The target is Stage V sporulation protein T from Oscillospiraceae.

Target sequence: MGDLSDFAGQLCESIYKNTGHLAAISDRDTVIALSGGHRRELGDKRVSNALEQLMEQRKSYRYAPGGQPVPVVDGSDHHTVGVAAPILAEGDVLGSVVLVTQADEPPLSEDDQKLAQTIASFLGRQMES

Starting binder sequence: SEEEDEKEIKKLKDELKFMEQFLEFLKELLKKVEELLEKLEDDEEEEEAKEKLKVILKYAKVFIDIVEAYIKYLKRKIKKLKFKLKKKKKKKKK

Folding the sequences together gives this model.
């Protein structure tokens, strides 16, 4: 599926270009696209158990200070989920749009959460018949 | 089947036309937001409005890029299906 991966990659790069935030797109199991040059650390790796559970909640998530950080992939504490928005099609979880934070970065805004949710909704709608 | 492929191509072409129209709308919106920001550039009393417009501008730019990328994906998907259908028709005639 080279075309879908190319599209997902272009999406991540647009987010990075216009917001400065590292972006990832996953399917239910795997990080399938990234921006910001972190492919070695995150690319094609299984999403963390916590991120998988966030997707199953079918709601967007934004990390708040004092809460439990969610790694993007298990075993990596350098890349945490700042925002996650599930991609839904006909009620089914297809994956997620993730805005990635590093350990020393400030939390993302509610506007960032809205953006990620809007992108995820757009993607989910395009995958429906 | 051939019939299913032809229906999918038509569906994708209709979606492409819609997305091209949506892209033009987004570009016009972007242009209007940029013009308004320029008019407010020296207006110190409208700082809150300027900040809100800057957020709108950021969102519009992301969505323009996304829609452009999606249009490219649709065009490539249509091209691949047309090629697949052409091969099926050639095979059937033999």
């Amino acid at each position: 599926m080279g075309d879908l991966s190319d599209f997902a990659g272009q999406l991540c790069e647009s987010i990075y270009k216009n917001t400065g935030h590292l972006a990832a797109i996953s399917d239910r199991d795997t990080v399938i696209a990234l921006s910001g040059g972190h492919r070695r650390e995150l690319g094609d790796k299984r999403v963390s158990n916590a991120l998988e559970q966030l997707m199953e909640q079918r709601k967007s998530y934004r990390y708040a200070p004092g809460g439990q950080p969610v790694p993007v992939v298990d075993g990596s504490d350098h890349h945490t989920v700042g925002v996650a928005a599930p991609i839904l099609a006909e009620g089914d979880v297809l994956g997620s749009v993730v805005l990635v934070t590093q350990a020393d970065e400030p939390p993302l805004s509610e506007d960032d959460q809205k953006l990620a949710q809007t992108i995820a909704s757009f993607l989910g709608r395009q995958m429906e018949s | 089947s051939e019939e299913e492929d032809e229906k999918e191509i038509k569906k994708l072409k209709d979606e492409l036309k819609f997305m091209e129209q949506f892209l033009e709308f987004l570009k016009e919106l972007l242009k209007k937001v940029e013009e308004l920001l320029e008019k407010l550039e020296d207006d110190e009393e409208e700082e809150e409005a300027k900040e809100k417009l800057k957020v709108i501008l950021k969102y519009a730019k992301v969505f323009i890029d996304i829609v452009e990328a999606y249009i490219k994906y649709l065009k490539r998907k249509i091209k691949k299906l047309k090629f697949k259908l052409k091969k099926k028709k050639k095979k059937k005639k033999k």

All structures and outcomes here are a model's predictions, plausible but unverified by measurement.

Does the binder's Tyr70Met variant hold on to the target more tightly?

Prediction: Seemingly not; its grip stays similar. The swap trades an aromatic ring in helix 2 for a flexible, nonpolar chain, but neither version settles convincingly on the target, so there are no contacts to compare. The starting design remains the current lead.

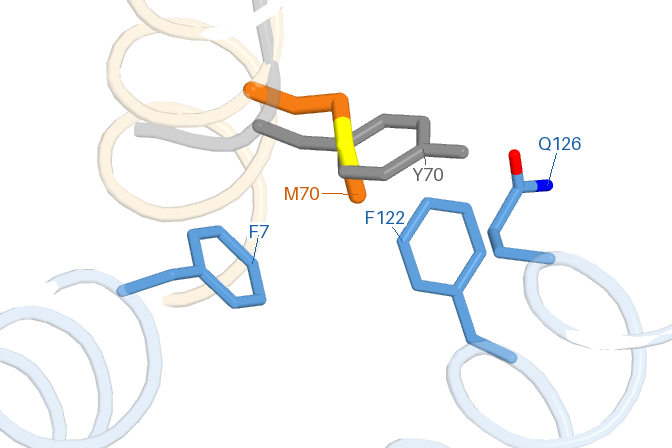
Tyr70Met, with the binder's old side chain in gray, its new one in orange, and target Phe7, Phe122 and Gln126 in blue. In every panel, a dashed line is a polar contact in that particular model; the description keeps to bonds found in a majority of the models.

Is the Lys80Glu variant an improvement over the current lead for binding the target?

Prediction: No, it's on par. Reversing this charge farther along helix 2 leaves the binder's placement as uncertain as before, and the swap is dropped.

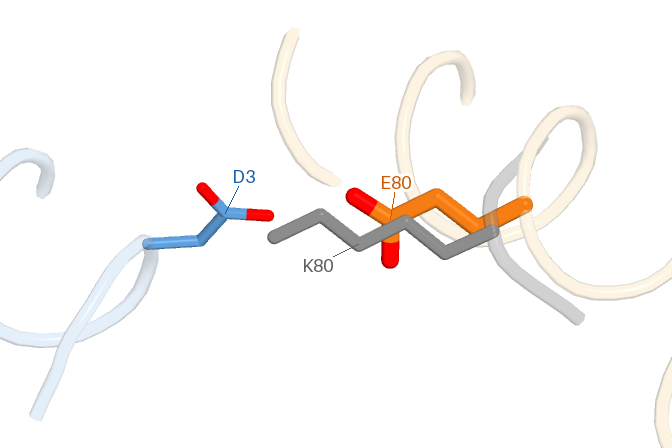
Binder swap Lys80Glu, shown with target Asp3.

Can you tell me whether binding gets worse or better with the Val55Thr variant?

Prediction: Most likely neither. Threonine keeps valine's branched shape at this helix 2 position and adds a hydroxyl. The model still finds no reliable way to seat the binder, and valine stays.

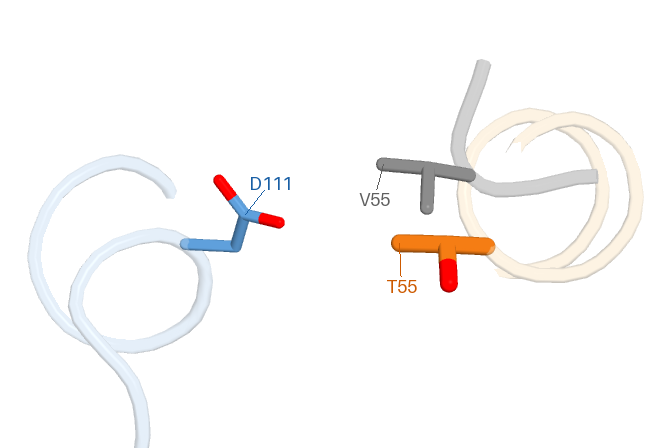
Binder swap Val55Thr, shown with target Asp111.

What's Arg76Lys likely to do to binding?

Prediction: Likely nothing. One long, positive side chain replaces another on helix 2, and no dependable interface emerges with either. The current lead is still the starting design.

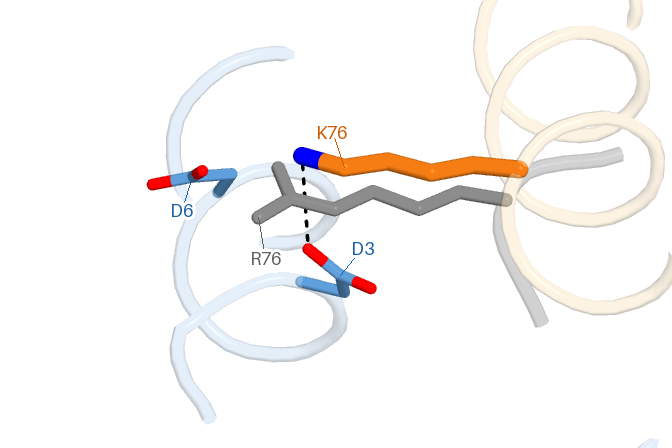
Binder swap Arg76Lys, shown with target Asp3 and Asp6.

Think about Ile66Met for the binder. Is it worth it?

Prediction: Probably, yes. A large gain in binding is expected. The binder now takes up a well-defined position, with Met66 of helix 2 nestled against target Phe7, Leu11 and Phe122.

Isoleucine is hydrophobic too, so the difference is probably shape. It branches close to the backbone, whereas methionine is longer, unbranched and flexible, which may let it reach among these nonpolar side chains. This variant becomes the current lead.

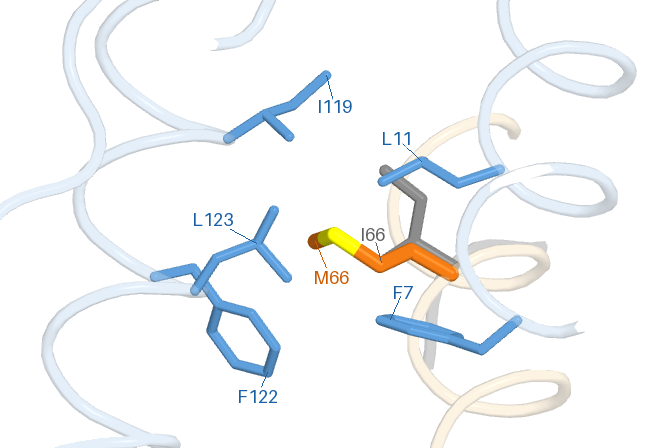
Binder swap Ile66Met, shown with target Phe7, Leu11, Ile119, Phe122 and Leu123.

With Met66 in place, can the Lys80Glu variant out-bind the current lead?

Prediction: No, it falls short. Binder Lys80 forms a salt bridge with target Asp3, and glutamate replaces that attraction with two negative charges close together. The same swap made no real difference earlier, presumably because there was no settled interface to disturb. Lys80 stays.

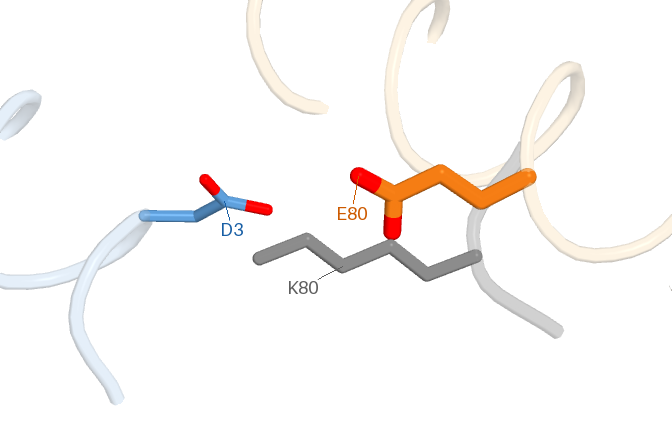
Lys80Glu on the Met66 binder, shown with target Asp3.

Does the Tyr73Gln variant hold on to the target more tightly?

Prediction: Seemingly not; its grip loosens sharply. On helix 2, Tyr73 rests against target Asp3 and Leu4, while glutamine only grazes Asp3. The effects spread: binder Phe63 leaves target Phe122, binder Ala69 leaves target Gln10, and the salt bridge from binder Lys80 to target Asp3 breaks.

A new contact between binder Tyr70 and target Phe122 does not compensate. The broad ring of Tyr73 seems to steady this end of the interface, and it is kept.

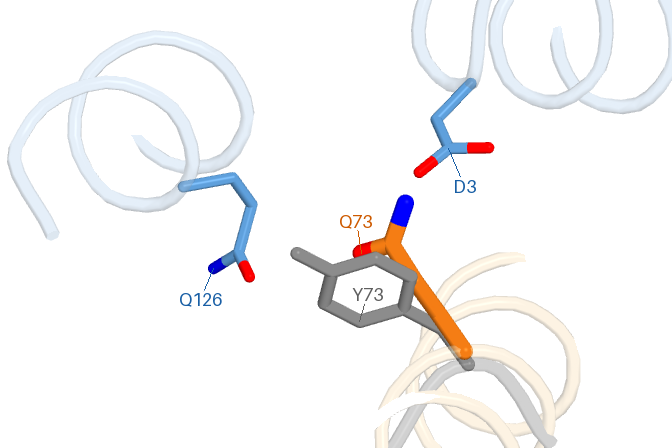
Tyr73Gln, with the earlier binder laid onto the variant's pose and target Asp3 and Gln126 drawn.

Is the variant combining Asp65Glu and Ala69Val an improvement over the current lead?

Prediction: No, it's a large step backward. Both swaps lie in helix 2. Like aspartate, Glu65 hydrogen-bonds to target Ser14 and Asn18, and it adds a salt bridge to target Lys17. Val69 meets target Phe7 and Gln10 just as alanine does. Elsewhere, binder Phe63 loses target Phe122.

These contacts hardly explain so large a fall. The bigger side chains may strain a close fit, but neither swap can be blamed alone. Both are dropped.

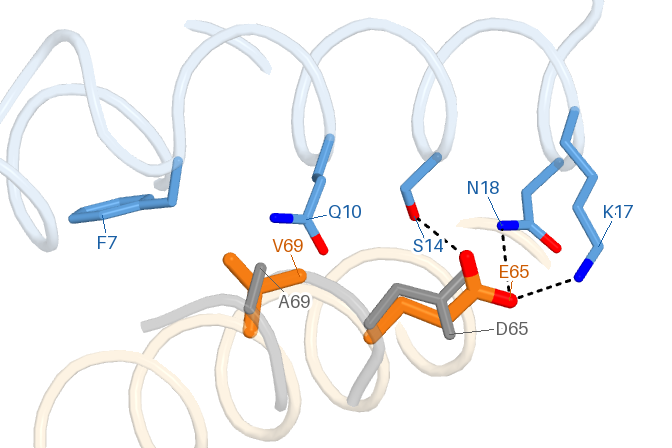
Binder swaps Asp65Glu and Ala69Val, shown with target Phe7, Gln10, Ser14, Lys17 and Asn18.

Can you tell me whether binding gets worse or better with Lys61Asn and Phe63Leu together?

Prediction: Most likely neither. On helix 2, Lys61 lies against target Asn18, whereas Asn61 only brushes Ser14 and Asn18. Phe63 presses on target Thr118 and Phe122, whereas the smaller leucine just reaches Leu115 and Thr118. Binder Tyr70 picks up target Phe122, which may offset the lighter contacts. Neither swap is carried forward.

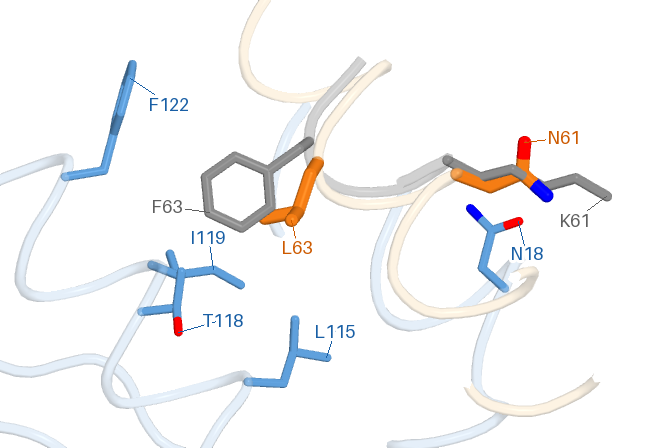
Binder swaps Phe63Leu and Lys61Asn, shown with target Asn18, Leu115, Thr118, Ile119 and Phe122.

What's the pairing of Ala69Tyr and Tyr73Leu likely to do to binding?

Prediction: Likely diminish it. Tyr69 keeps alanine's contacts with target Phe7 and Gln10, but one helical turn away, Leu73 sits on target Phe7 instead of Asp3 and Leu4. Binder Phe63 loses target Phe122, binder Tyr70 loses target Phe7, and binder Lys80 loses its salt bridge to target Asp3.

The resemblance to Tyr73Gln suggests that removing the ring at 73 contributes, although added bulk at 69 may matter too. The current lead stands.

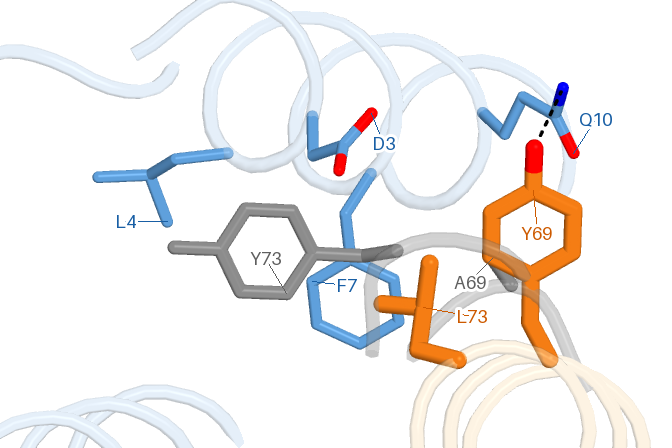
Binder swaps Ala69Tyr and Tyr73Leu, shown with target Asp3, Leu4, Phe7 and Gln10.

Consider Lys90Ala for the binder. Is it worth it?

Prediction: Not for binding; no change is expected. Near the far end of helix 2, neither lysine nor alanine makes lasting contact with the target. Elsewhere, binder Asp65 gains a salt bridge to target Lys17 and binder Tyr70 meets target Met127, without evident benefit. Lys90 stays.

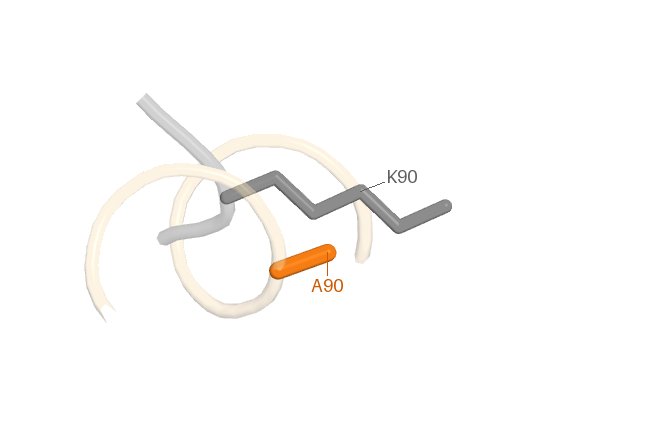
Binder swap Lys90Ala, with no target residue near enough to draw.

Can the Glu15Lys variant out-bind the current lead?

Prediction: Yes, it can. This swap is in helix 1, where Glu15 only skims target Gln126. Lysine makes a hydrogen bond to that residue's backbone, and binder Phe63 gains a contact with target Ile119.

Lysine's amino group can donate a hydrogen bond to a backbone carbonyl, which a charged glutamate cannot, and that plausibly accounts for the gain. The current lead now carries Lys15 and Met66.

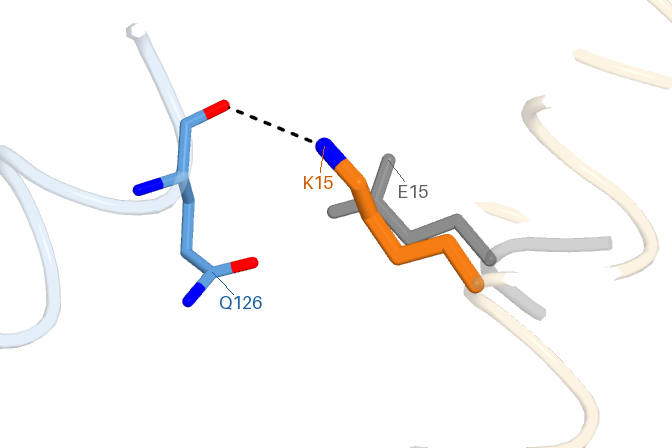
Binder swap Glu15Lys, shown with target Gln126.

Does the Lys58Ser variant hold on to the target more tightly?

Prediction: Seemingly not; its grip stays similar. Lys58 of helix 2 makes glancing contact with target Asn18, and serine touches Asn18 and Thr19 just as lightly. Binder Tyr59 gains target Thr19 while binder Val55 loses target Asp111. Neither lysine's length nor its charge appears essential here, but the swap is not adopted.

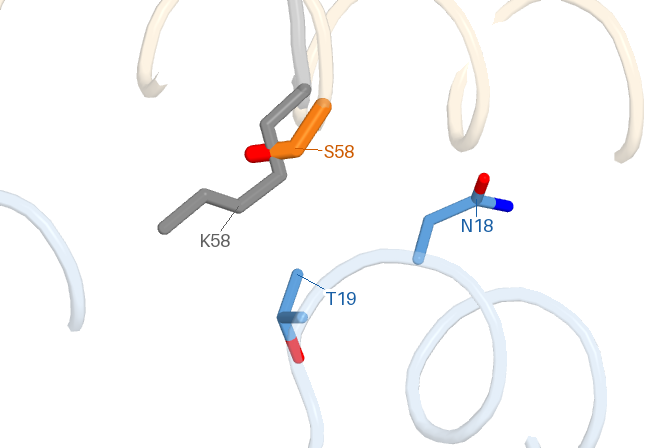
Binder swap Lys58Ser, shown with target Asn18 and Thr19.

Is the variant with Val55Ile and Arg76Lys an improvement over the current lead?

Prediction: No, it's on par. Isoleucine leans on target Asp111 as valine does. Farther along helix 2, the salt bridge from Arg76 to target Asp3 fades to a faint contact with lysine. That bridge may be dispensable, perhaps because binder Lys80 also offers Asp3 a positive charge, though the paired swaps could mask each other. Neither is kept.

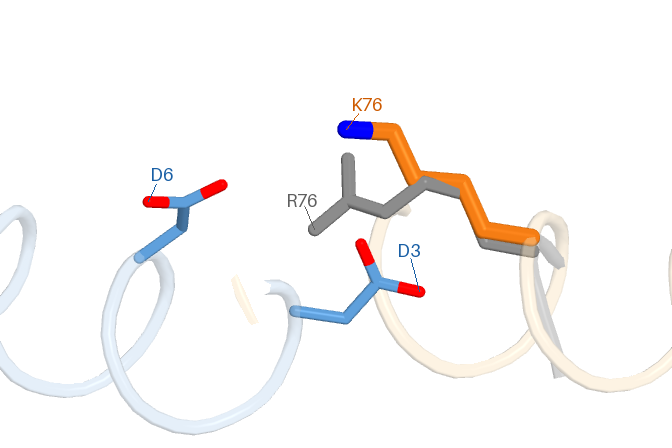
Binder swap Arg76Lys, shown with target Asp3 and Asp6.

Can you tell me, please, whether binding gets worse or better with the Lys61Arg variant?

Prediction: Most likely neither. Arginine preserves the positive charge but only grazes target Ser14 and Asn18, where lysine rests against Asn18. Together with the earlier variant containing Asn61, this suggests a tolerant position on helix 2. Lys61 remains.

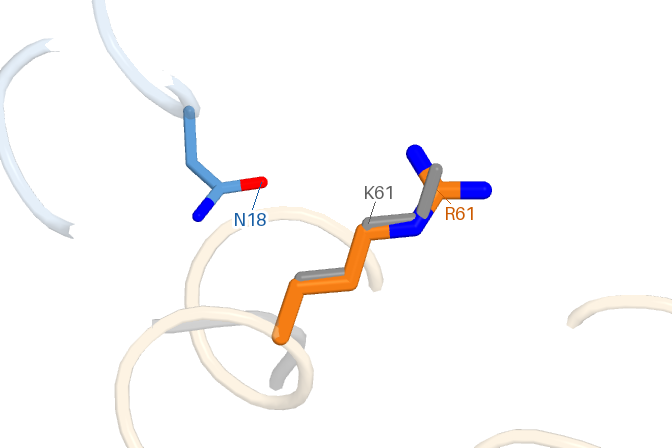
Binder swap Lys61Arg, shown with target Asn18.

What's Tyr59Asn likely to do to binding?

Prediction: Likely nothing. Tyr59 of helix 2 hydrogen-bonds to the backbone of target Asp111 and lies against Asp111 and Leu115. The much smaller asparagine keeps only the Leu115 contact. Apparently the ring and its hydrogen bond add little on balance, perhaps because water can satisfy the same polar groups. The current lead is unchanged.

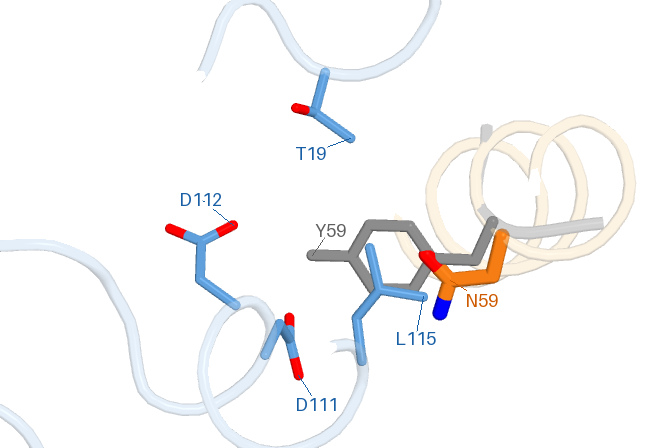
Binder swap Tyr59Asn, shown with target Thr19, Asp111, Asp112 and Leu115.

Think about Met19Asn together with Tyr59His for the binder. Are they worth it?

Prediction: Probably, yes. A gain in binding is expected. In helix 1, Met19 lies against target Phe122 and Gln126, and asparagine exchanges that packing for a hydrogen bond to Gln126. In helix 2, His59 keeps tyrosine's contacts with target Asp111 and Leu115 but gives up the backbone hydrogen bond.

An amide suits a polar partner like Gln126, and binder position 59 has looked tolerant, so Asn19 is a tempting explanation. Neither swap is tested alone, however, so the credit belongs to the pair. Both join the current lead.

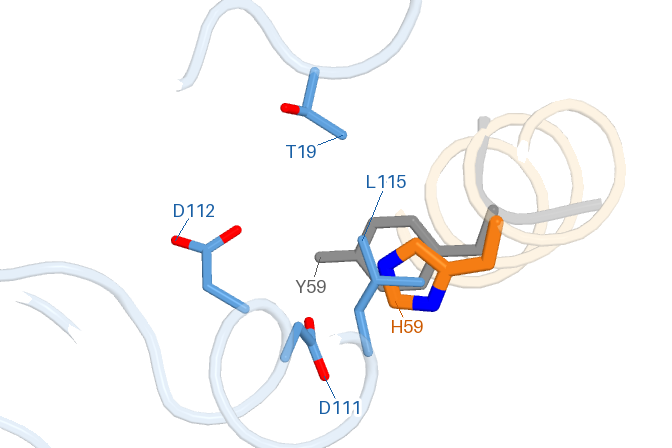
Binder swap Tyr59His, shown with target Thr19, Asp111, Asp112 and Leu115.

Can the Val62Glu variant out-bind the current lead?

Prediction: No, it falls far short. Val62, one turn from Met66 on helix 2, fits against target Ile15 and Asn18. With glutamate there, the model can no longer place the binder reliably at all. A likely reason is the cost of taking a larger, charged side chain out of water and pressing it against nonpolar Ile15. Valine stays.

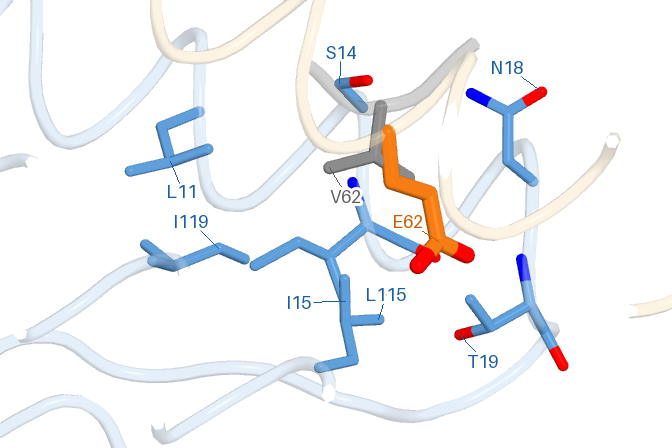
The Val62Glu variant laid onto the earlier design's pose, with target Leu11, Ser14, Ile15, Asn18, Thr19, Leu115 and Ile119.

Does the Lys50Ile variant hold on to the target more tightly?

Prediction: Seemingly not; its grip stays similar. Neither side chain at this helix 2 position stays in touch with the target, so the added hydrophobic surface presumably has no partner there. The swap is dropped.

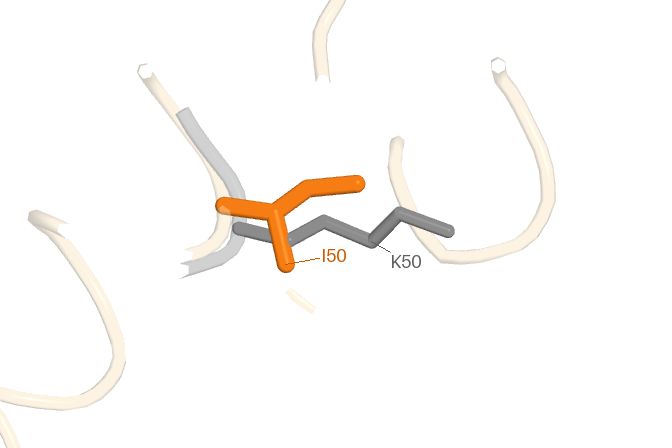
Binder swap Lys50Ile, with no target residue near enough to draw.

The best design overall carries Glu15Lys, Met19Asn, Tyr59His and Ile66Met. It is predicted to bind far better than the starting design, and its interface is modelled with confidence.

Final binder sequence: SEEEDEKEIKKLKDKLKFNEQFLEFLKELLKKVEELLEKLEDDEEEEEAKEKLKVILKHAKVFIDMVEAYIKYLKRKIKKLKFKLKKKKKKKKK

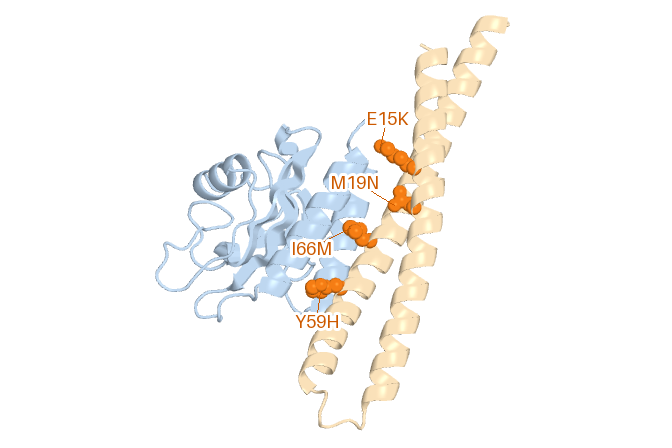
The whole final complex, with the target in pale blue, the binder in pale orange, and the side chains changed from the start as orange spheres.

So what does this target want from a binder? The predictions favor a helix that lays well-fitted nonpolar side chains against the target's helices. The clearest case is flexible methionine at binder position 66, meeting target Phe7, Leu11 and Phe122. Beside it, they favor compact, uncharged Val62 against target Ile15. Binder Phe22, Phe63 and Tyr70 extend the packing, although leucine at 63 is tolerated in a paired swap.

Around this core, the predictions favor aromatic Tyr73 over target Asp3 and Leu4, with a positive charge at binder position 80 to pair with Asp3. They also favor keeping short Asp65, which engages target Ser14, Lys17 and Asn18, together with small Ala69. On helix 1, they favor hydrogen-bonding partners for target Gln126: Lys15, which helps on its own, and Asn19, whose benefit is seen only alongside His59.

The predictions argue against a negative charge at binder position 62 or 80, losing the ring at 73, and enlarging 65 and 69 together. They offer little reward for the swaps tried at binder positions 55, 58, 61 and 76, or at 50 and 90, which lie away from the interface.